# Designing a minibinder against a HicA toxin

The target is a bacterial HicA family toxin from a type II toxin-antitoxin system.

Target sequence: MPVTYDQFRQVLRKLGYELVRSRKHETWRLKLPDGTERTVRVSHQHGRDIPPPIFAEMLRQAGMTRDEFERWRRDP

Starting binder: MTEKEGLKFLKATLANLKKAAKMGVPMKEIDREFDNAYLILYKELSDEEVADIVSKVLDDYQELWEANR

Structure prediction before any mutation:
């Protein structure tokens, strides 16, 4: 089942990411407990499904597997 | 590789993928080739440079994917 850009944003929010910049694309940032940071870049697309290669790259940036993403997506 | 060269590379890749779609190449194979182009950019350029390049072609890829999914 395809994932939308808005669904991906919701997962980033659940994980504690903050939108820190919005220019040509959005930059979402998470500060981890060990002092490192993750950055995920998100297209300004809304309501559209994410093409598979873009989704795979967004997962890589977030350091998540697809299964981890799906668990968080369904988490209330 | 420079950011301008990377953009030209990705635009050329996309043009070829549009032709492949018209010739009936399955969208899963087109997705794989776009992902390969993405990985090539990451080998040569910074994450920020790749993000800038991809942002300039993403709308075109989005439309190609939507039309052929």

Nothing here is measured in an experiment; structures and binding outcomes alike are computational predictions.

## Step 1: Tyrosine 61 to valine

Problem: Is changing binder tyrosine 61 to valine predicted to weaken binding relative to the starting design, our first baseline?

Solution: Yes, by a wide margin, so the baseline stands. Tyr61, in helix 3, rests against target Pro51 and Pro53, whereas the valine variant cannot be placed reliably on the target. Aromatic rings pair well with prolines, and valine is probably too short to substitute.

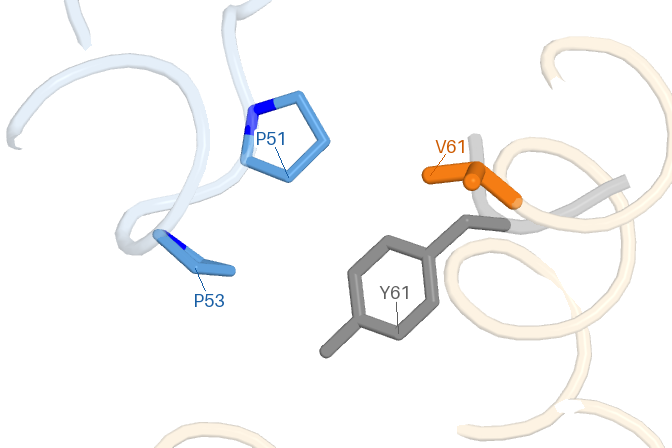
Tyrosine 61 to valine, overlaid on the earlier pose, with the old side chain gray, the new one orange, and target Pro51 and Pro53 blue. The close-ups each come from a single predicted structure, whose polar contacts are dashed; the text goes by what most predictions agree on, which may be fewer bonds.

## Step 2: Tyrosine 42 to arginine

Problem: How does changing tyrosine 42 to arginine affect the binder?

Solution: It probably outperforms the baseline, and replaces it. In helix 2, tyrosine hydrogen-bonds to target Glu57 and Gln61. Arginine instead forms a salt bridge with Glu57 and lies against target Arg60, despite their like charges. Binder Asp35 and Leu39 also engage Arg60, so the benefit may be spread across several contacts.

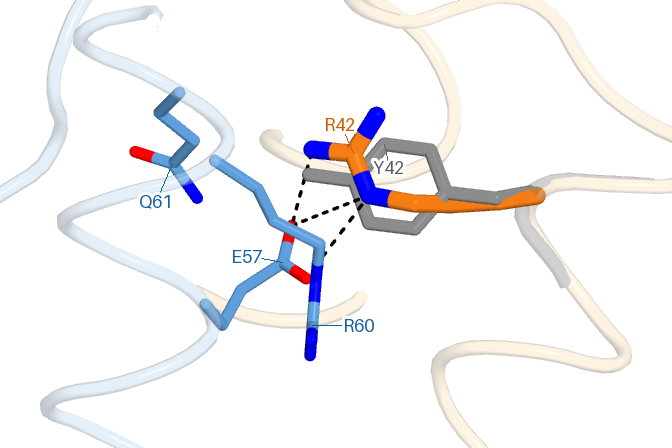
Tyrosine 42 to arginine near target Glu57, Arg60 and Gln61, with the old binder overlaid on the new pose.

## Step 3: Glutamate 66 to lysine

Problem: With glutamate 66 changed to lysine, is the binder predicted to bind more tightly?

Solution: No; predicted binding is far weaker than the baseline's. Glu66, in helix 3, only grazes target Arg48 and Asp49, and lysine finds no lasting partner. Repulsion from Arg48 may contribute, and distant contacts shift, but the local contacts do not explain so large a loss.

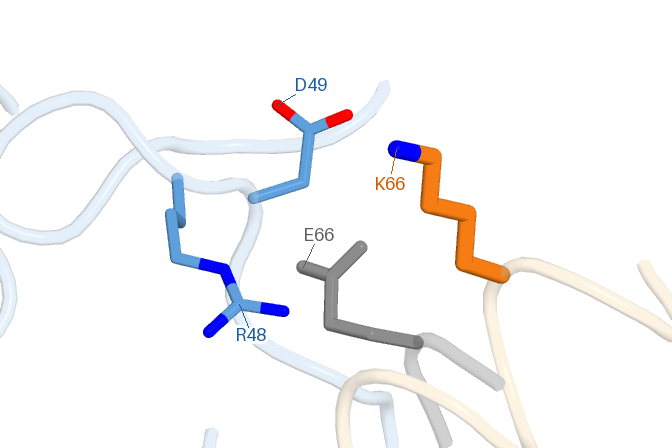
Glutamate 66 to lysine, with target Arg48 and Asp49.

## Step 4: Aspartate 31 to methionine

Problem: Does changing binder aspartate 31 to methionine weaken or strengthen the modelled association?

Solution: It is predicted to weaken it. Asp31, in helix 2, touches target Pro52 and Pro53, while methionine keeps only Pro52. Binder Asp35 and Leu39 also lose target Arg60, suggesting that the mutation disturbs how this helix sits.

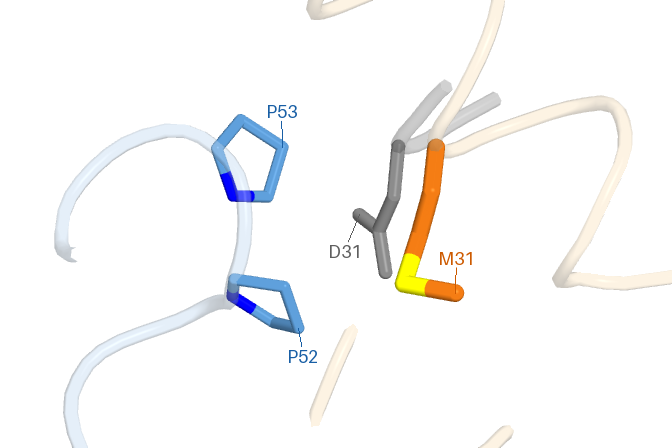
Aspartate 31 to methionine, with target Pro52 and Pro53.

## Step 5: Tryptophan 65 to isoleucine

Problem: A colleague expects poorer binding from changing binder tryptophan 65 to isoleucine. Does the prediction agree?

Solution: Yes, predicted binding is much poorer. Trp65, in helix 3, covers target Asp49, Pro51 and Pro52; isoleucine reaches only Pro51. Binder Asp31 also loses its proline contacts. The broad ring probably helps seat the binder on this stretch of the target.

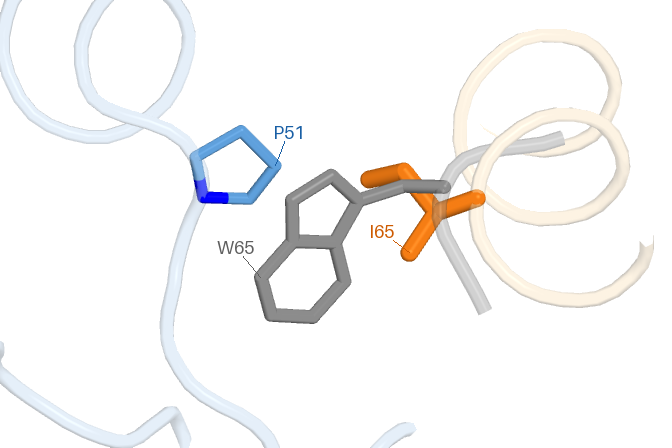
Tryptophan 65 to isoleucine near target Pro51, with the old binder overlaid on the new pose.

## Step 6: Arginine 42 to histidine

Problem: How does the binder fare when arginine 42 changes to histidine?

Solution: It probably matches the baseline, so arginine stays. Histidine touches target Glu57 and replaces the salt bridge with a hydrogen bond. A salt bridge therefore seems optional, though the contacts leave unclear why tyrosine, also a hydrogen bonder, does less well.

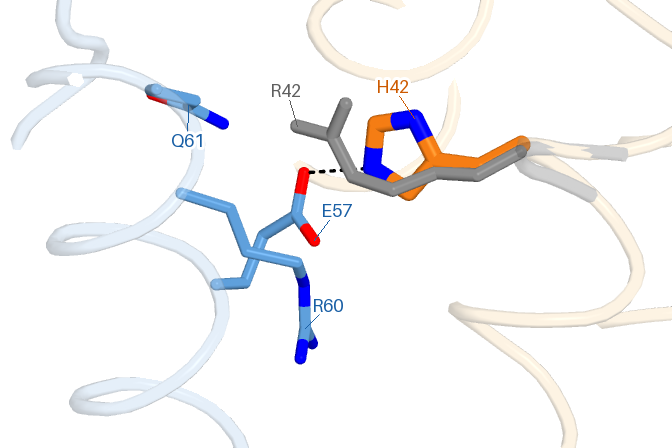
Arginine 42 to histidine, with target Glu57, Arg60 and Gln61.

## Step 7: Glutamine 62 to leucine

Problem: Does changing binder glutamine 62 to leucine tighten predicted binding?

Solution: No, predicted binding is essentially unchanged, and glutamine stays. From helix 3, it hydrogen-bonds to target Tyr5 and the Asp49 backbone. Leucine loses those bonds but still fits against target Gln45, Arg48 and Pro51. A new salt bridge from binder Glu66 to Arg48 may compensate.

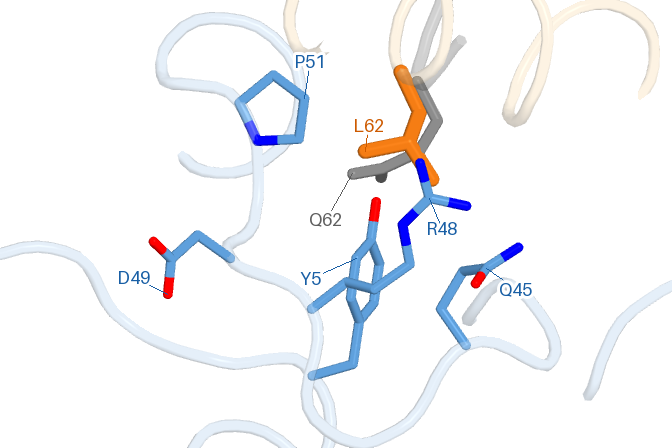
Glutamine 62 to leucine, with target Tyr5, Gln45, Arg48, Asp49 and Pro51.

## Step 8: Tyrosine 38 to isoleucine

Problem: Does changing binder tyrosine 38 to isoleucine weaken or strengthen the computed association?

Solution: It is predicted to strengthen it, giving a new baseline. Tyr38, in helix 2, meets target Pro53 and Glu57; isoleucine keeps only Glu57, and other contacts disappear too. These losses do not explain the gain, though a smaller side chain may fit more comfortably.

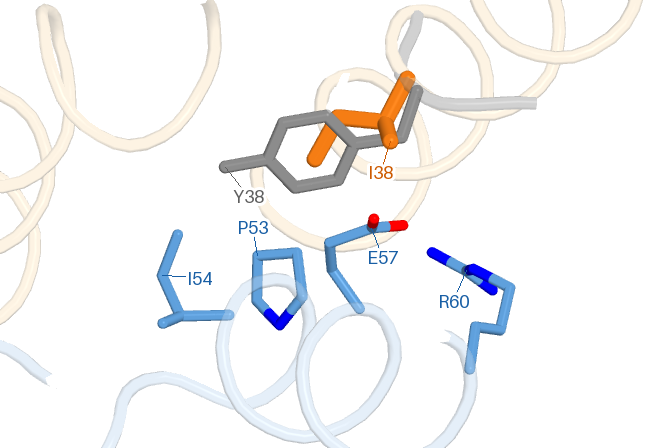
Tyrosine 38 to isoleucine, with target Pro53, Ile54, Glu57 and Arg60.

## Step 9: Leucine 39 to glutamate

Problem: Should we expect poorer binding from changing binder leucine 39 to glutamate?

Solution: No, predicted binding is comparable, and the baseline stands. Leu39, in helix 2, leans on target Arg60. Glutamate makes no stable contact despite its complementary charge. New contacts from helix 3 to target Arg41, Glu57 and Gln61 may offset the loss.

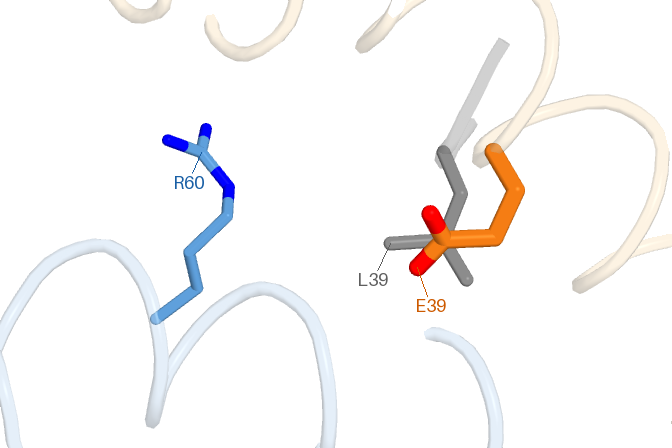
Leucine 39 to glutamate, with target Arg60.

## Step 10: Glutamate 63 to glutamine

Problem: What does changing glutamate 63 to glutamine do for the binder?

Solution: It probably ties with the baseline and is not kept. The neutral amide gives up this helix 3 position's salt bridge to target Arg48. Binder Glu66 forms one instead, suggesting that either acid can serve.

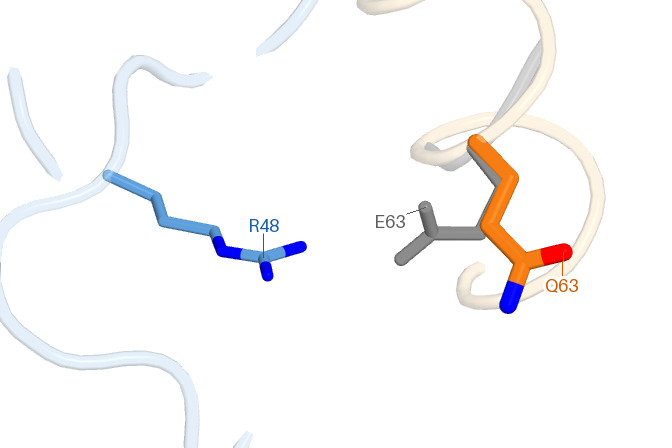
Glutamate 63 to glutamine, with target Arg48.

## Step 11: Aspartate 31 to valine

Problem: Is tighter binding expected from changing binder aspartate 31 to valine?

Solution: No; computed binding is weaker. Both residues touch target Pro52 and Pro53, so the contacts offer no explanation. Since methionine also loses, this position may prefer a polar or acidic side chain to a hydrophobic one.

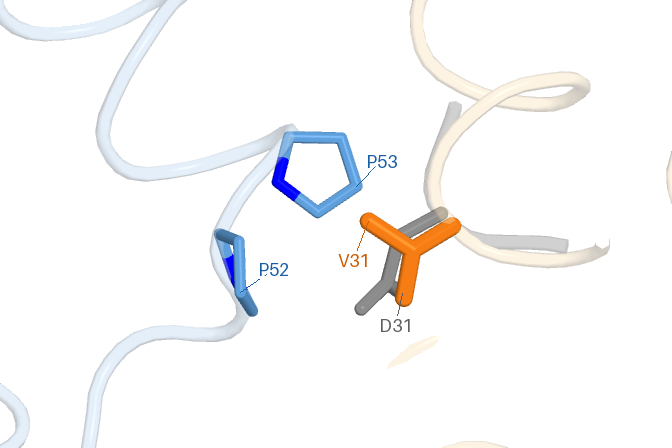
Aspartate 31 to valine, with target Pro52 and Pro53.

## Step 12: Tryptophan 65 to lysine

Problem: Does changing binder tryptophan 65 to lysine weaken or strengthen predicted binding?

Solution: It weakens the modelled association. In this baseline, tryptophan spans target Asp49, Ile50, Pro51 and Pro52. Lysine retains only Pro51 and forms no salt bridge with Asp49. Like isoleucine, it apparently lacks the flat surface this patch favors.

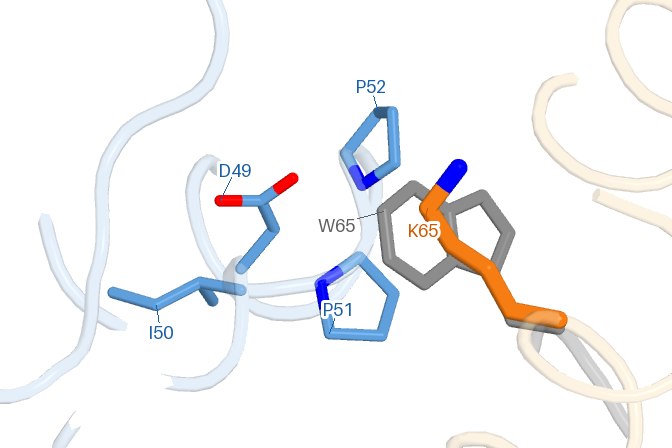
Tryptophan 65 to lysine, with target Asp49, Ile50, Pro51 and Pro52.

## Step 13: Leucine 58 to alanine

Problem: A colleague expects poorer binding from changing binder leucine 58 to alanine. Does the prediction agree?

Solution: No, predicted binding is stronger, and this becomes the baseline. Leu58, in helix 3, sits against target Ser43 and Ile54, which alanine scarcely reaches. However, binder Asp59 gains a hydrogen bond to Ser43, while binder Ala51 and Val54 meet target Gln61 and Glu57, respectively. Removing bulk may let the helix settle better.

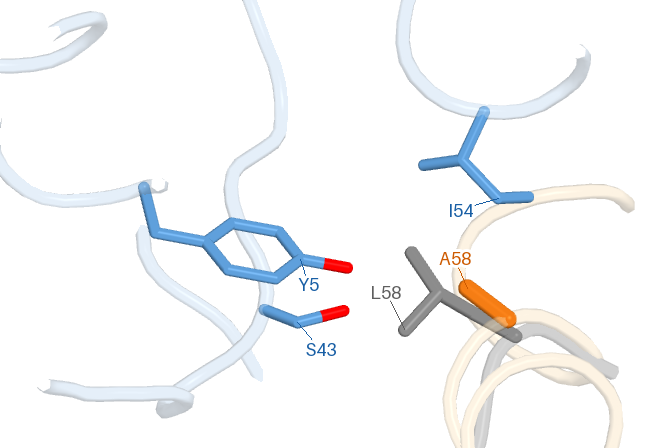
Leucine 58 to alanine, with target Tyr5, Ser43 and Ile54.

## Step 14: Phenylalanine 34 to threonine

Problem: How does changing phenylalanine 34 to threonine affect the binder?

Solution: It probably matches the baseline, which stands. Both residues reach target Pro53 from helix 2, so the ring appears dispensable. Binder Ser55 loses its hydrogen bond to target His25 without evident cost.

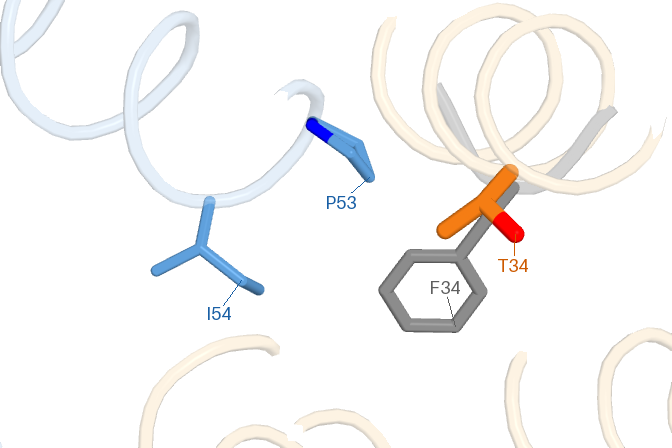
Phenylalanine 34 to threonine, with target Pro53 and Ile54.

## Step 15: Glutamate 66 to aspartate

Problem: Does changing binder glutamate 66 to aspartate tighten modelled binding?

Solution: No, predicted binding is about the same, so glutamate stays. Aspartate turns a glancing contact with target Arg48 into a salt bridge, while binder Gln62 loses touch with target Gln45. Taken with the lysine result, this suggests that charge matters more here than length.

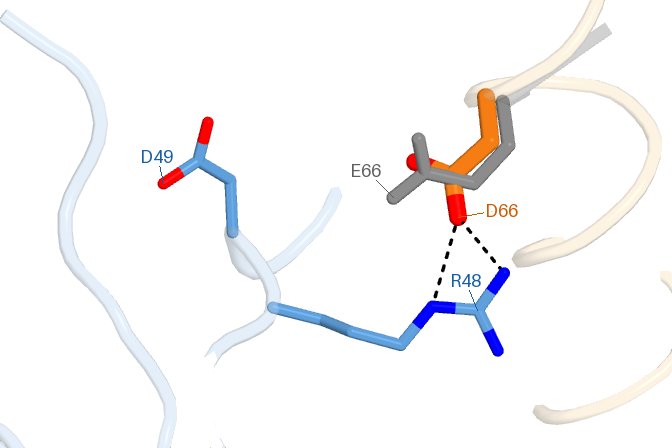
Glutamate 66 to aspartate, with target Arg48 and Asp49.

## Step 16: Phenylalanine 34 to tyrosine

Problem: Does changing binder phenylalanine 34 to tyrosine weaken or strengthen the computed association?

Solution: It is predicted to do neither, and is not kept. Tyrosine preserves the contact with target Pro53, its hydroxyl finds no target partner, and binder Asp59 loses its hydrogen bond to target Ser43. Again, the position seems tolerant.

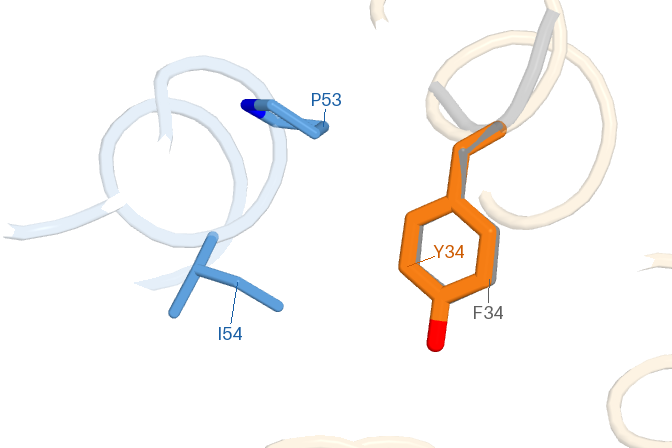
Phenylalanine 34 to tyrosine, with target Pro53 and Ile54.

## Step 17: Aspartate 35 to asparagine

Problem: Is poorer binding expected from changing binder aspartate 35 to asparagine?

Solution: No, computed binding is comparable, and aspartate stays. From helix 2, asparagine still touches target Pro53 and trades the salt bridge with target Arg60 for a hydrogen bond. A neutral polar partner seems sufficient.

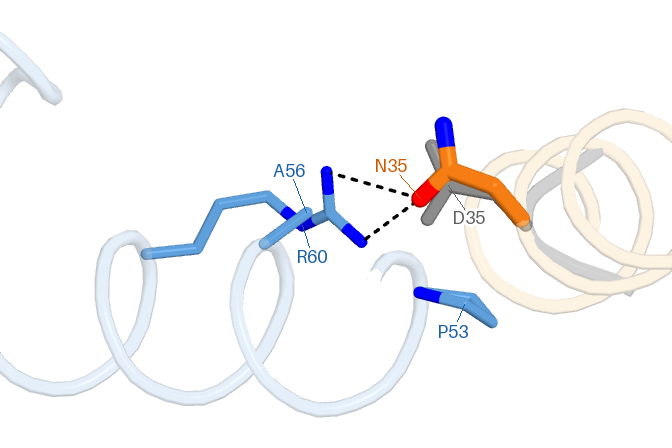
Aspartate 35 to asparagine, with target Pro53, Ala56 and Arg60.

## Step 18: Arginine 69 to lysine

Problem: How does the binder fare when arginine 69 changes to lysine?

Solution: It probably equals the baseline, so arginine stays. At the binder's C-terminal tail, lysine preserves the salt bridge to target Asp49 but not the packing against it, and binder Trp65 loses target Ile50. Either positive residue appears adequate.

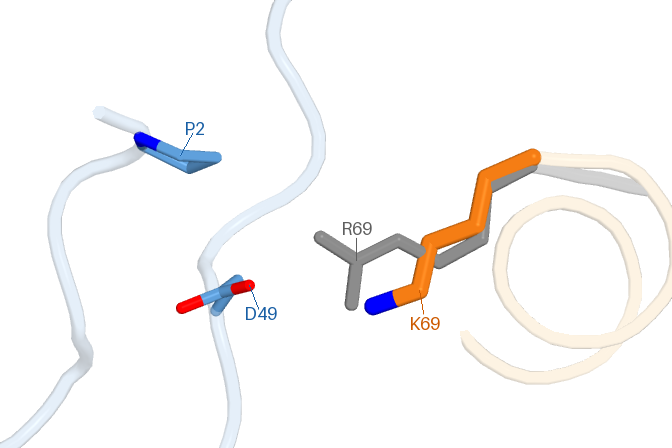
Arginine 69 to lysine, with target Pro2 and Asp49.

## What this target wants

The best design carries three mutations: tyrosine 42 to arginine, tyrosine 38 to isoleucine and leucine 58 to alanine. It is predicted to bind far better than the start, with a confidently modelled interface.

Best binder: MTEKEGLKFLKATLANLKKAAKMGVPMKEIDREFDNAILILRKELSDEEVADIVSKVADDYQELWEANR

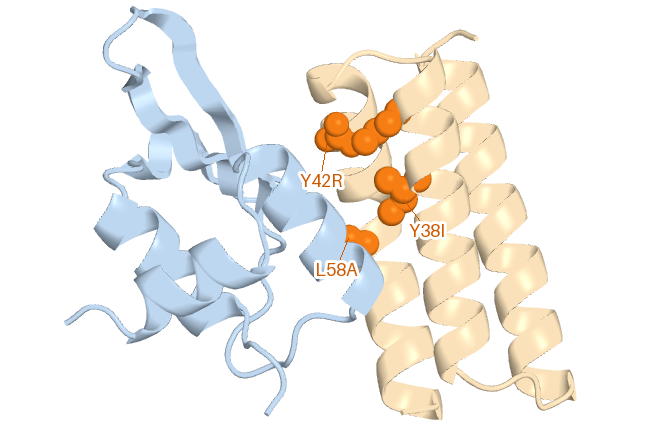
The final complex, with the target pale blue, the binder pale orange and side chains that differ from the start as orange spheres.

The predictions favor large aromatic side chains at binder positions 61 and 65, covering the target's run of Pro51, Pro52 and Pro53. Beside them, binder position 31 does better with aspartate than with either hydrophobic replacement. Elsewhere less bulk is favored, with isoleucine at binder position 38 and alanine at 58.

Around this core, the predictions favor arginine or histidine at binder position 42, facing target Glu57, and an acid at binder position 66, near target Arg48. Binder positions 34, 35, 39, 62, 63 and 69 tolerate the individual mutations tried. The changes to avoid in the binder, according to the predictions, are removing the ring at 61 or 65, putting lysine at 66, and making position 31 hydrophobic.